# Reading a Minibinder's Interface with FliT

The surface this binder covers is built from helices, with leucines, valines and other nonpolar residues lying among polar and charged ones. It belongs to Shewanella FliT, the flagella biosynthesis chaperone for FliD.

Target sequence: MKQLNELNELNITLSDTLNQLTRIPAEYPQTDELVSNLQVLVGERQLLLNVLVADASMTDADYLQCQLDLTKEFTIKANHIMADRQALLHAGSKNKRQISVYETIDSNR

Starting sequence of the 76-residue minibinder: SSPAFLAYLAFIRFSIRLAAAAVAGGPGGEEVEELAEEYLEALDEAGDEDPERVERLFEEFEERYEEIEERAERRR

Predicted starting complex, target first:
């Protein structure tokens, strides 16, 4: 029961992270942290799902189907995010990000 | 391999495991379990360096999974 609540909360956070990544262009530096956070969240979700799927008492087929549907939706979004970042890497490999010039703007804090 | 690809790969692995878990004990469940084992093994062999190969493996899994579900519905 607690593990299902943790999984439900992780799914919400993960969905929000994926949605932010689809809305923010990949060239923006803050997406690097979001993708790093995505990897952490996926790992935590993986641990919870491993426990639930291995539990012989977990026989709620409707719940498992809901998790499957969510996972397929997340997979589609992750595929788009992956494709966008791959395209950025190909375009930027000659050009090395031109973002370093603007760090002085934030240094007055 | 990029963190975005690793996330995609993890989601695919879990889609396959959840498909088998959702139909376990029902019509076609044994066939889906064998299919899942086959494709999880293929994904392990593909590794984390070839996104196109991973994407094709998942598409193949989904096509064969759908065929199993269709046959199971036809049984009764």
């Amino acid at each position: 029961m607690k593990q299902l609540n943790e999984l439900n909360e992780l799914n919400i956070t993960l969905s929000d992270t994926l949605n932010q990544l689809t809305r923010i262009p990949a060239e923006y530096p803050q997406t690097d942290e979001l993708v790093s956070n995505l990897q952490v969240l996926v790992g935590e979700r993986q641990l919870l799902l491993n426990v639930l799927v291995a539990d012989a008492s977990m026989t709620d087929a409707d719940y498992l189907q809901c998790q499957l549907d969510l996972t397929k939706e997340f997979t589609i979004k992750a595929n788009h995010i992956m494709a966008d970042r791959q395209a950025l890497l190909h375009a930027g490999s000659k050009n090395k990000r031109q973002i370093s010039v603007y760090e002085t703007i934030d240094s007055n804090r | 391999s990029s963190p975005a690809f690793l996330a995609y790969l993890a989601f695919i692995r879990f889609s396959i495991r959840l498909a088998a878990a959702a139909v376990a004990g029902g019509p076609g469940g044994e066939e889906v379990e064998e299919l899942a084992e086959e494709y999880l093994e293929a994904l392990d062999e593909a590794g984390d360096e070839d996104p196109e190969r991973v994407e094709r493996l998942f598409e193949e899994f989904e096509e064969r999974y759908e065929e199993i579900e269709e046959r199971a519905e036809r049984r009764r």

Every structure and outcome here reflects a computer prediction of the interface rather than an experiment. Each variant is built from and compared with the parent sequence, meaning the best design so far. The first parent is the starting design, which has no reliable placement on FliT.

## Variant 1

Q: Y8H and S15Q alter binder helix 1, where Tyr8 and Ser15 have no defined contacts. What is predicted?

A: Predicted binding is reduced. With neither design reliably placed, contacts cannot explain why, and the parent sequence stays.

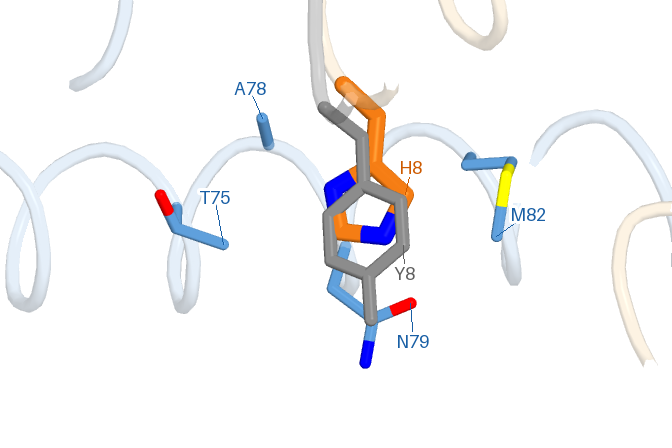
Y8H is shown with the old side chain gray, the new one orange, and target Thr75, Ala78, Asn79 and Met82 blue. Here and below, any dashes link polar atoms that lie close in one sampled model; the text follows the consensus of the predictions, so the two can differ.

## Variant 2

Q: In binder helix 1, L6G removes a side chain and F11Y adds a hydroxyl. Neither old residue has known partners. How does the pair fare?

A: It is predicted to be harmful and is dropped. Placement remains uncertain, though glycine may destabilize the helix.

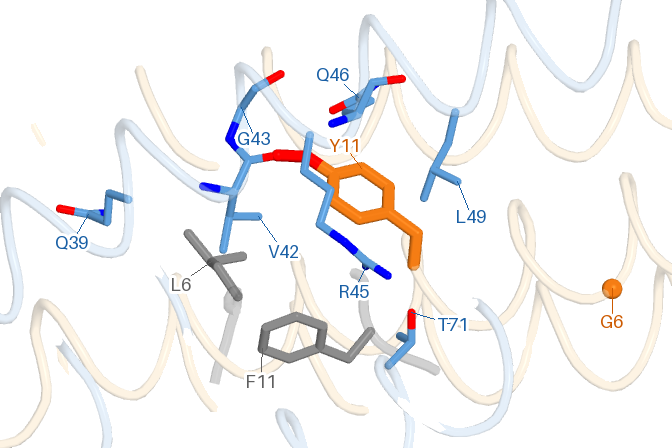
F11Y and L6G appear with target residues including Gln39, Val42, Arg45 and Gln46.

## Variant 3

Q: Y8R, R17Y and A21Y rearrange charge and aromatic rings along binder helix 1, at sites without assigned contacts. What follows?

A: Predicted affinity decreases, so none is kept. No dependable interface emerges to suggest a cause.

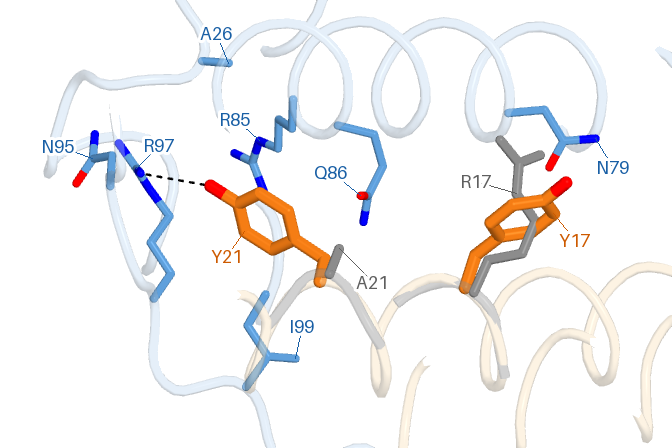
A21Y and R17Y are drawn with target residues including Asn79, Arg85 and Gln86, with the old binder laid onto the new pose.

## Variant 4

Q: F5M, F11Y and A19E replace three nonpolar residues of binder helix 1 whose partners are unknown. What is the effect?

A: The combination is computed to be unfavorable and is discarded. Its position on FliT is too uncertain to interpret.

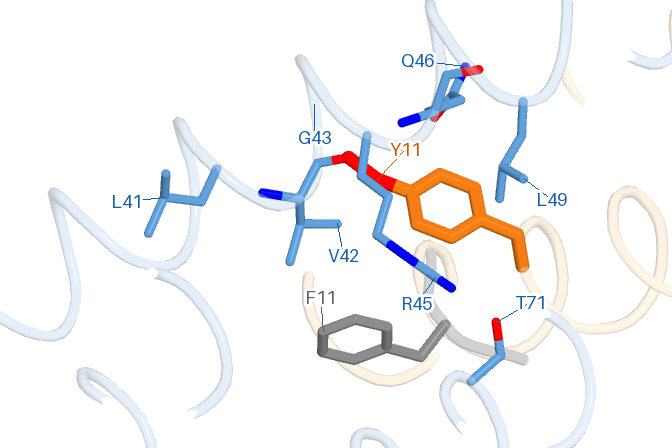
F11Y is shown with target residues including Val42, Arg45, Leu49 and Thr71.

## Variant 5

Q: F11Y in binder helix 1 comes with F58H and E62D in helix 3. The old residues have no established contacts. How does this compare?

A: These mutations are predicted to diminish binding, again without a trustworthy structure to explain it. The parent sequence stands.

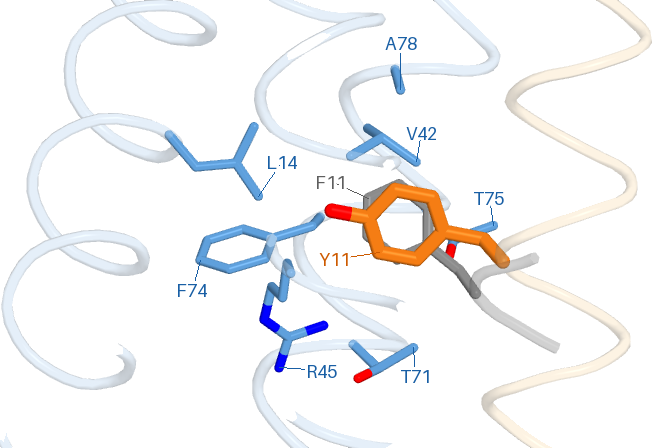
F11Y appears with target residues including Leu14, Val42, Phe74 and Thr75.

## Variant 6

Q: L6H puts a polar ring on binder helix 1, and E55Q removes a charge from helix 3. Neither site has defined partners. What happens?

A: Predicted binding is essentially unchanged. The pair looks harmless, though that says little while the binder lacks a reliable placement. It is not adopted.

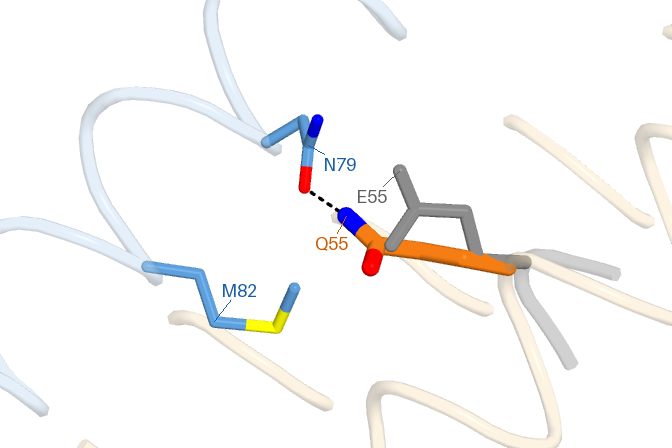
E55Q is drawn with target Asn79 and Met82.

## Variant 7

Q: A4E adds a charge and L18A trims a side chain, both at binder helix 1 sites without known contacts. What is predicted?

A: The pair is predicted to be harmful and is set aside. Losing nonpolar surface might matter, but no dependable contacts support that guess.

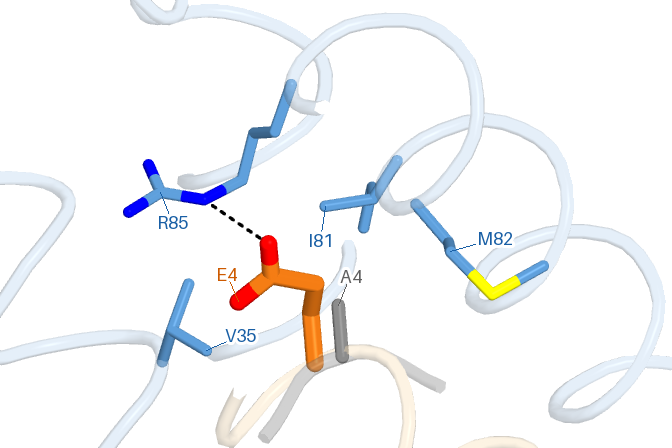
A4E is shown with target Val35, Ile81, Met82 and Arg85.

## Variant 8

Q: F14A and S15F move an aromatic ring one step along binder helix 1. Phe14 and Ser15 have no assigned contacts. What follows?

A: Predicted affinity increases greatly, and this variant becomes the parent sequence. The binder now has a definite placement. Its Phe15 rests against target Leu68 and Lys72, while its Ala14 grazes target Arg45, Gln46, Leu49 and Thr71.

One step along a helix turns a side chain by about 100 degrees. The move plausibly clears bulk from a tight spot and offers a ring to the target's leucine and the nonpolar stem of its lysine. The two contributions cannot be separated.

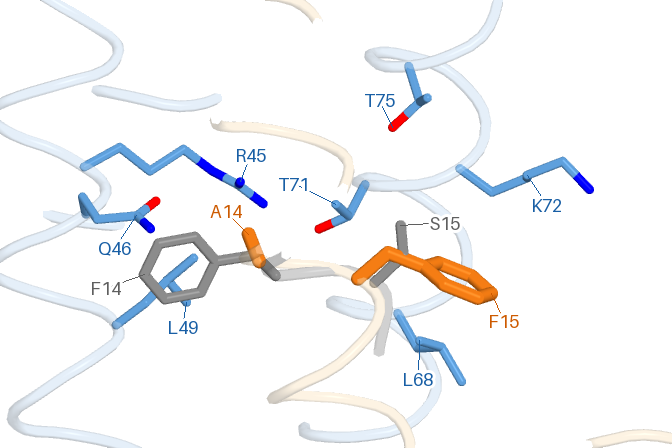
F14A and S15F appear with target residues including Arg45, Leu49, Leu68 and Lys72.

## Variant 9

Q: P3V, Y8T and I12H alter binder helix 1. Pro3 lies against target Val35 and Gln39, Tyr8 covers target Thr75, Ala78, Asn79 and Met82, and Ile12 brushes target Thr75. How does the variant fare?

A: Predicted binding is sharply reduced, and the mutations are rejected. The binder loses its reliable placement. Threonine probably cannot cover the patch that tyrosine spans, although the other mutations may contribute.

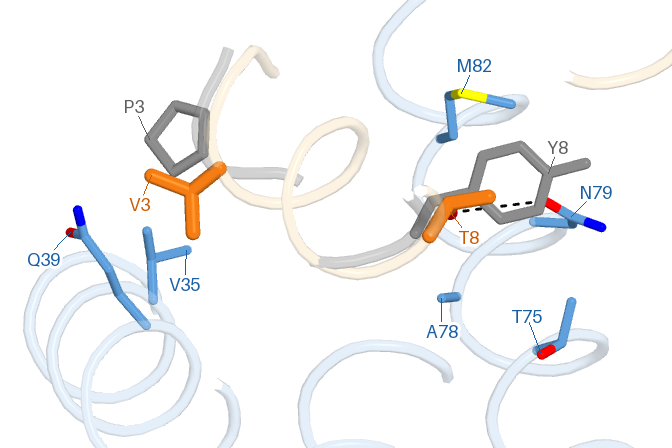
Y8T and P3V are drawn with target Val35, Gln39, Thr75, Ala78, Asn79 and Met82.

## Variant 10

Q: P3H replaces the binder proline beside target Val35 and Gln39. Y65Q replaces a helix 3 tyrosine that just reaches target Leu68. What is the effect?

A: The pair is computed to be unfavorable and is not kept. Binder His3 retains both partners and adds target Ser36, binder Arg17 gains a hydrogen bond to target Asn50, and binder Gln65 makes no lasting contact. The additions apparently fail to make up for losing the proline, the tyrosine or both.

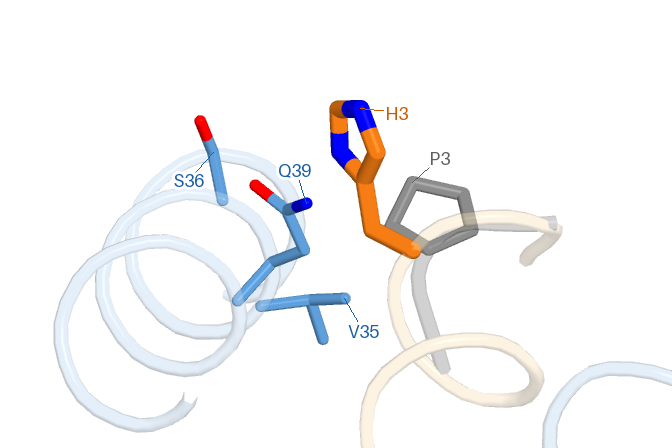
P3H is shown with target Val35, Ser36 and Gln39.

## Variant 11

Q: F11Y and A22G change binder helix 1. Phe11 nestles among target Leu14, Leu18, Val42, Phe74, Thr75 and Ala78, while Ala22 skims target Leu64. What happens?

A: Predicted affinity decreases steeply, so the parent sequence stays. Tyr11 no longer reaches target Leu14 or Leu18, and Gly22 has no steady partner. Binder Tyr8 loses target Ala78, though binder Ala10 settles against target Val42. A hydroxyl may suit this nonpolar pocket poorly, and glycine may loosen the helix.

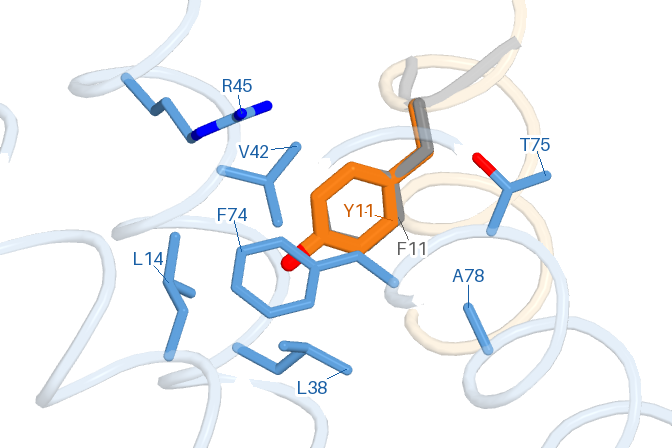
F11Y appears with target residues including Leu14, Val42, Phe74 and Ala78.

## Variant 12

Q: A10V and A21W enlarge two alanines of binder helix 1. Ala10 lightly meets target Val42 and Gln46, and Ala21 sits against target Val53. What is predicted?

A: The pair is predicted to be very harmful and is dropped. Yet Val10 presses more closely on its partners, and Trp21 adds target Leu64. Binder Leu18 gains target Thr71 and binder Glu55 gains target Met82, while binder Glu62 loses target Lys72. These contacts do not explain so large a decline, though the added bulk could strain the fit.

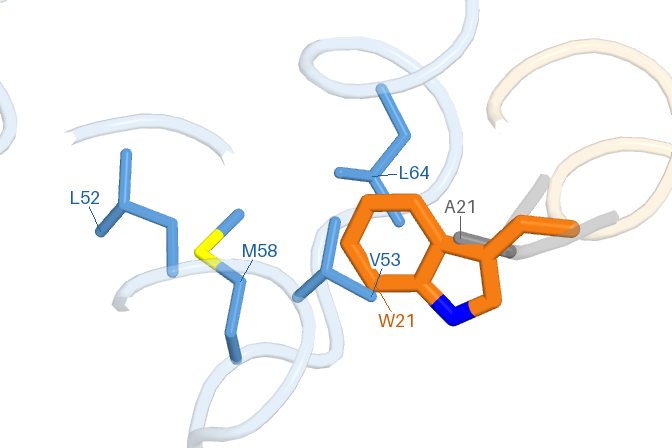
A21W is drawn with target Leu52, Val53, Met58 and Leu64.

## Variant 13

Q: Y8Q, F11Y and A14N make binder helix 1 more polar. Tyr8 covers the target's patch around Asn79, Phe11 occupies its Phe74 pocket, and Ala14 grazes its surface around Arg45. How does this compare?

A: The set is computed to be strongly unfavorable and is discarded. No dependable placement survives. Burying polar groups and losing a broad ring could both be costly, but no single mutation can be blamed.

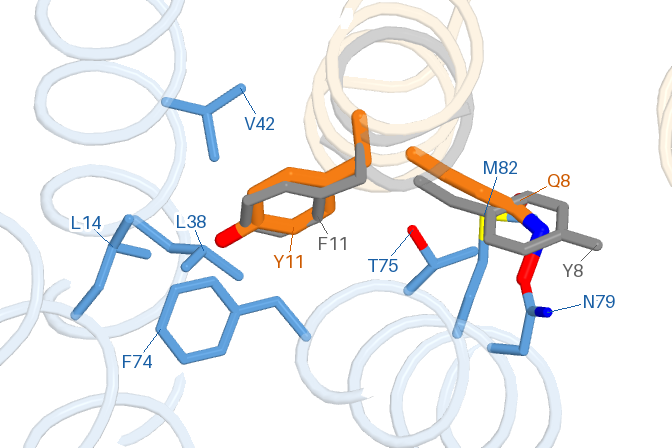
F11Y and Y8Q are shown with target residues including Val42, Phe74, Asn79 and Met82.

## Variant 14

Q: P3I replaces the binder helix 1 proline touching target Val35 and Gln39. G25S changes a loop glycine with no regular target contact. What follows?

A: Predicted binding is greatly reduced, and neither is retained. Ile3 keeps the same partners and Ser25 still has none, so the contacts offer no explanation. Proline near the helix start or glycine in the loop may support the binder's backbone shape.

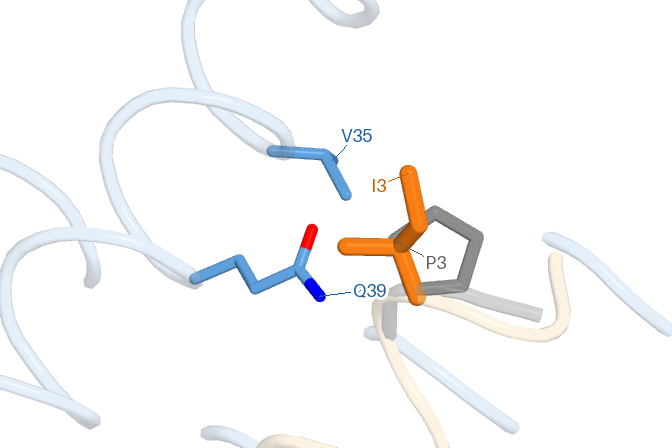
P3I appears with target Val35 and Gln39.

## Variant 15

Q: A7F and L18F add rings to binder helix 1. Ala7 contacts target Leu38, and Leu18 lies against target Leu49, Gln67 and Leu68. What is the effect?

A: They are predicted to diminish binding severely and are rejected. The binder sits differently, with Phe7 against target Ala61 and Leu64, and Phe18 among target Leu14, Val42, Thr71, Phe74, Thr75 and Ala78. The rings may be too large for the parent's arrangement.

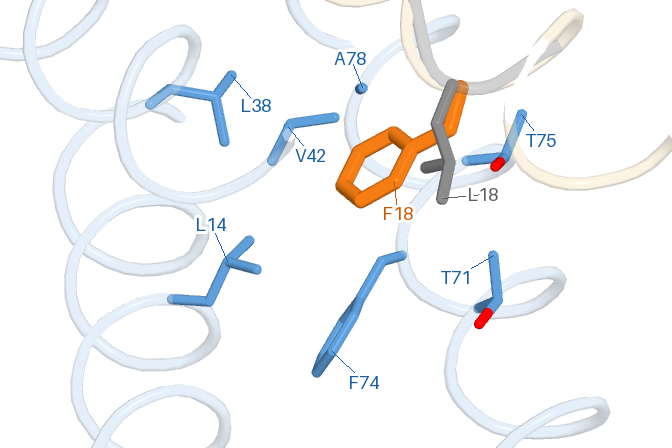
L18F is drawn with target residues including Leu14, Val42 and Phe74, with the old binder laid onto the new pose.

## Variant 16

Q: A22V enlarges the binder helix 1 alanine that skims target Leu64. F58Y adds a hydroxyl to a helix 3 ring resting on target Thr75. What happens?

A: The pair is predicted to be helpful and enters the parent sequence. Val22 fits against target Leu64, Gln65 and Leu68, and Tyr58 keeps target Thr75, although binder Glu62 loses its packing against target Lys72. Valine plausibly fills spare room beside the leucines, but its effect is not isolated from that of F58Y.

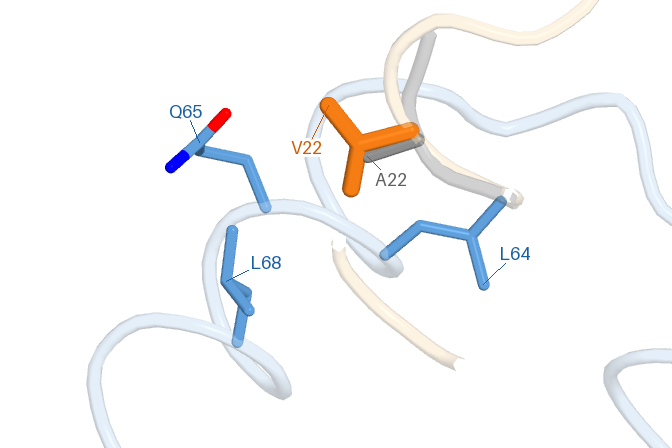
A22V is shown with target Leu64, Gln65 and Leu68.

## Variant 17

Q: F11L, A14S and F15Y alter the middle of binder helix 1. Phe11 fills the target's Phe74 pocket, Ala14 grazes target Arg45, Gln46, Leu49 and Thr71, and Phe15 meets target Leu68 and Lys72. What is predicted?

A: Predicted binding is improved, and all three are carried forward. Leu11 touches fewer target residues, keeping Val42, Phe74 and Thr75. Ser14 preserves the light contacts, and Tyr15 adds target Thr71. A smaller, still nonpolar side chain in the pocket may let the helix settle better, though the gain belongs to the set.

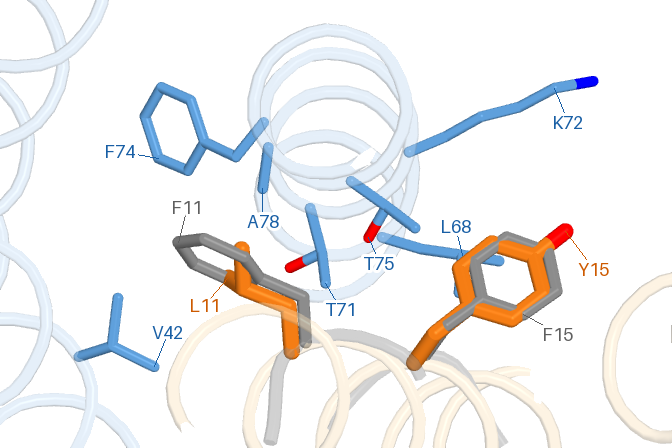
F11L and F15Y appear with target residues including Val42, Leu68, Thr71, Lys72 and Phe74.

## Variant 18

Q: S14M and Y15T change binder helix 1, and Y65F changes helix 3. Ser14 lightly touches the target around Arg45, Tyr15 covers target Leu68, Thr71 and Lys72, and Tyr65 brushes target Leu68. How does the variant fare?

A: Predicted affinity decreases sharply, and the parent sequence stands. The binder can no longer be placed reliably. Bulk at position 14 with a small residue at 15 recalls the starting design and may recreate its poor fit.

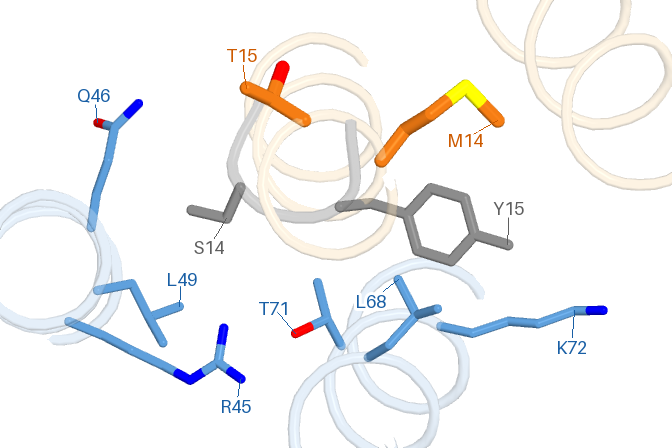
Y15T and S14M are drawn with target residues including Arg45, Leu49, Leu68 and Lys72, with the variant laid onto the earlier design's pose.

## The best design

Variant 17 is the best overall, with a confidently modelled interface and predicted binding far better than at the start. Its net mutations are F11L, F14S, S15Y, A22V and F58Y.

Final sequence: SSPAFLAYLALIRSYIRLAAAVVAGGPGGEEVEELAEEYLEALDEAGDEDPERVERLYEEFEERYEEIEERAERRR

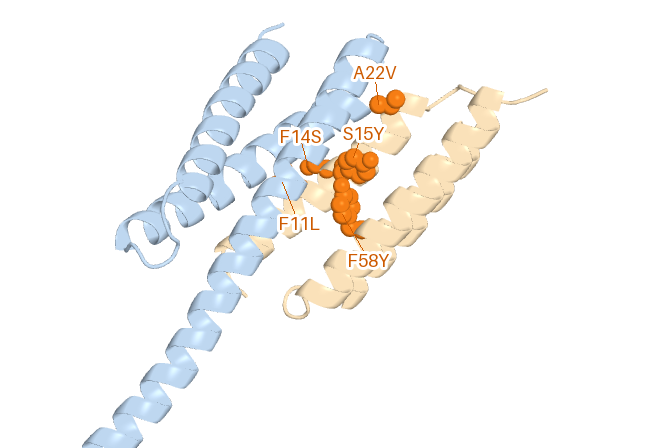
The whole final complex shows the target in pale blue, the binder in pale orange, and side chains that differ from the start as orange spheres.

## What FliT wants from a binder

The predictions favor a helix that presents a mostly nonpolar stripe of large and small side chains. Because every variant combines mutations, preferences at single positions remain inferences.

Binder helix 1 carries most of the interface. The favored designs have an aromatic ring at position 15 against target Leu68 and Lys72, beside a small alanine or serine at 14. Tyrosine at 8 covers target Thr75, Ala78, Asn79 and Met82, and leucine or phenylalanine at 11 meets target Val42 and Phe74. Leucine at 18 and valine at 22 cover the patch formed by target Leu49, Leu64 and Leu68. Proline stays at 3, and alanine at 7, 10 and 21.

Helix 3 adds support. In the best design, its Tyr58 rests on target Thr75, its Glu55 hydrogen-bonds to target Asn79, and its Glu62 forms a salt bridge with target Lys72. From helix 1, Arg17 adds a hydrogen bond to target Asn50.

The predictions disfavor variants that put tyrosine at binder position 11, remove the ring at 8 or 15, replace Pro3, or add bulky side chains at 7, 10, 14, 18 or 21. They favor side chains sized to the available space over those that simply touch more of FliT.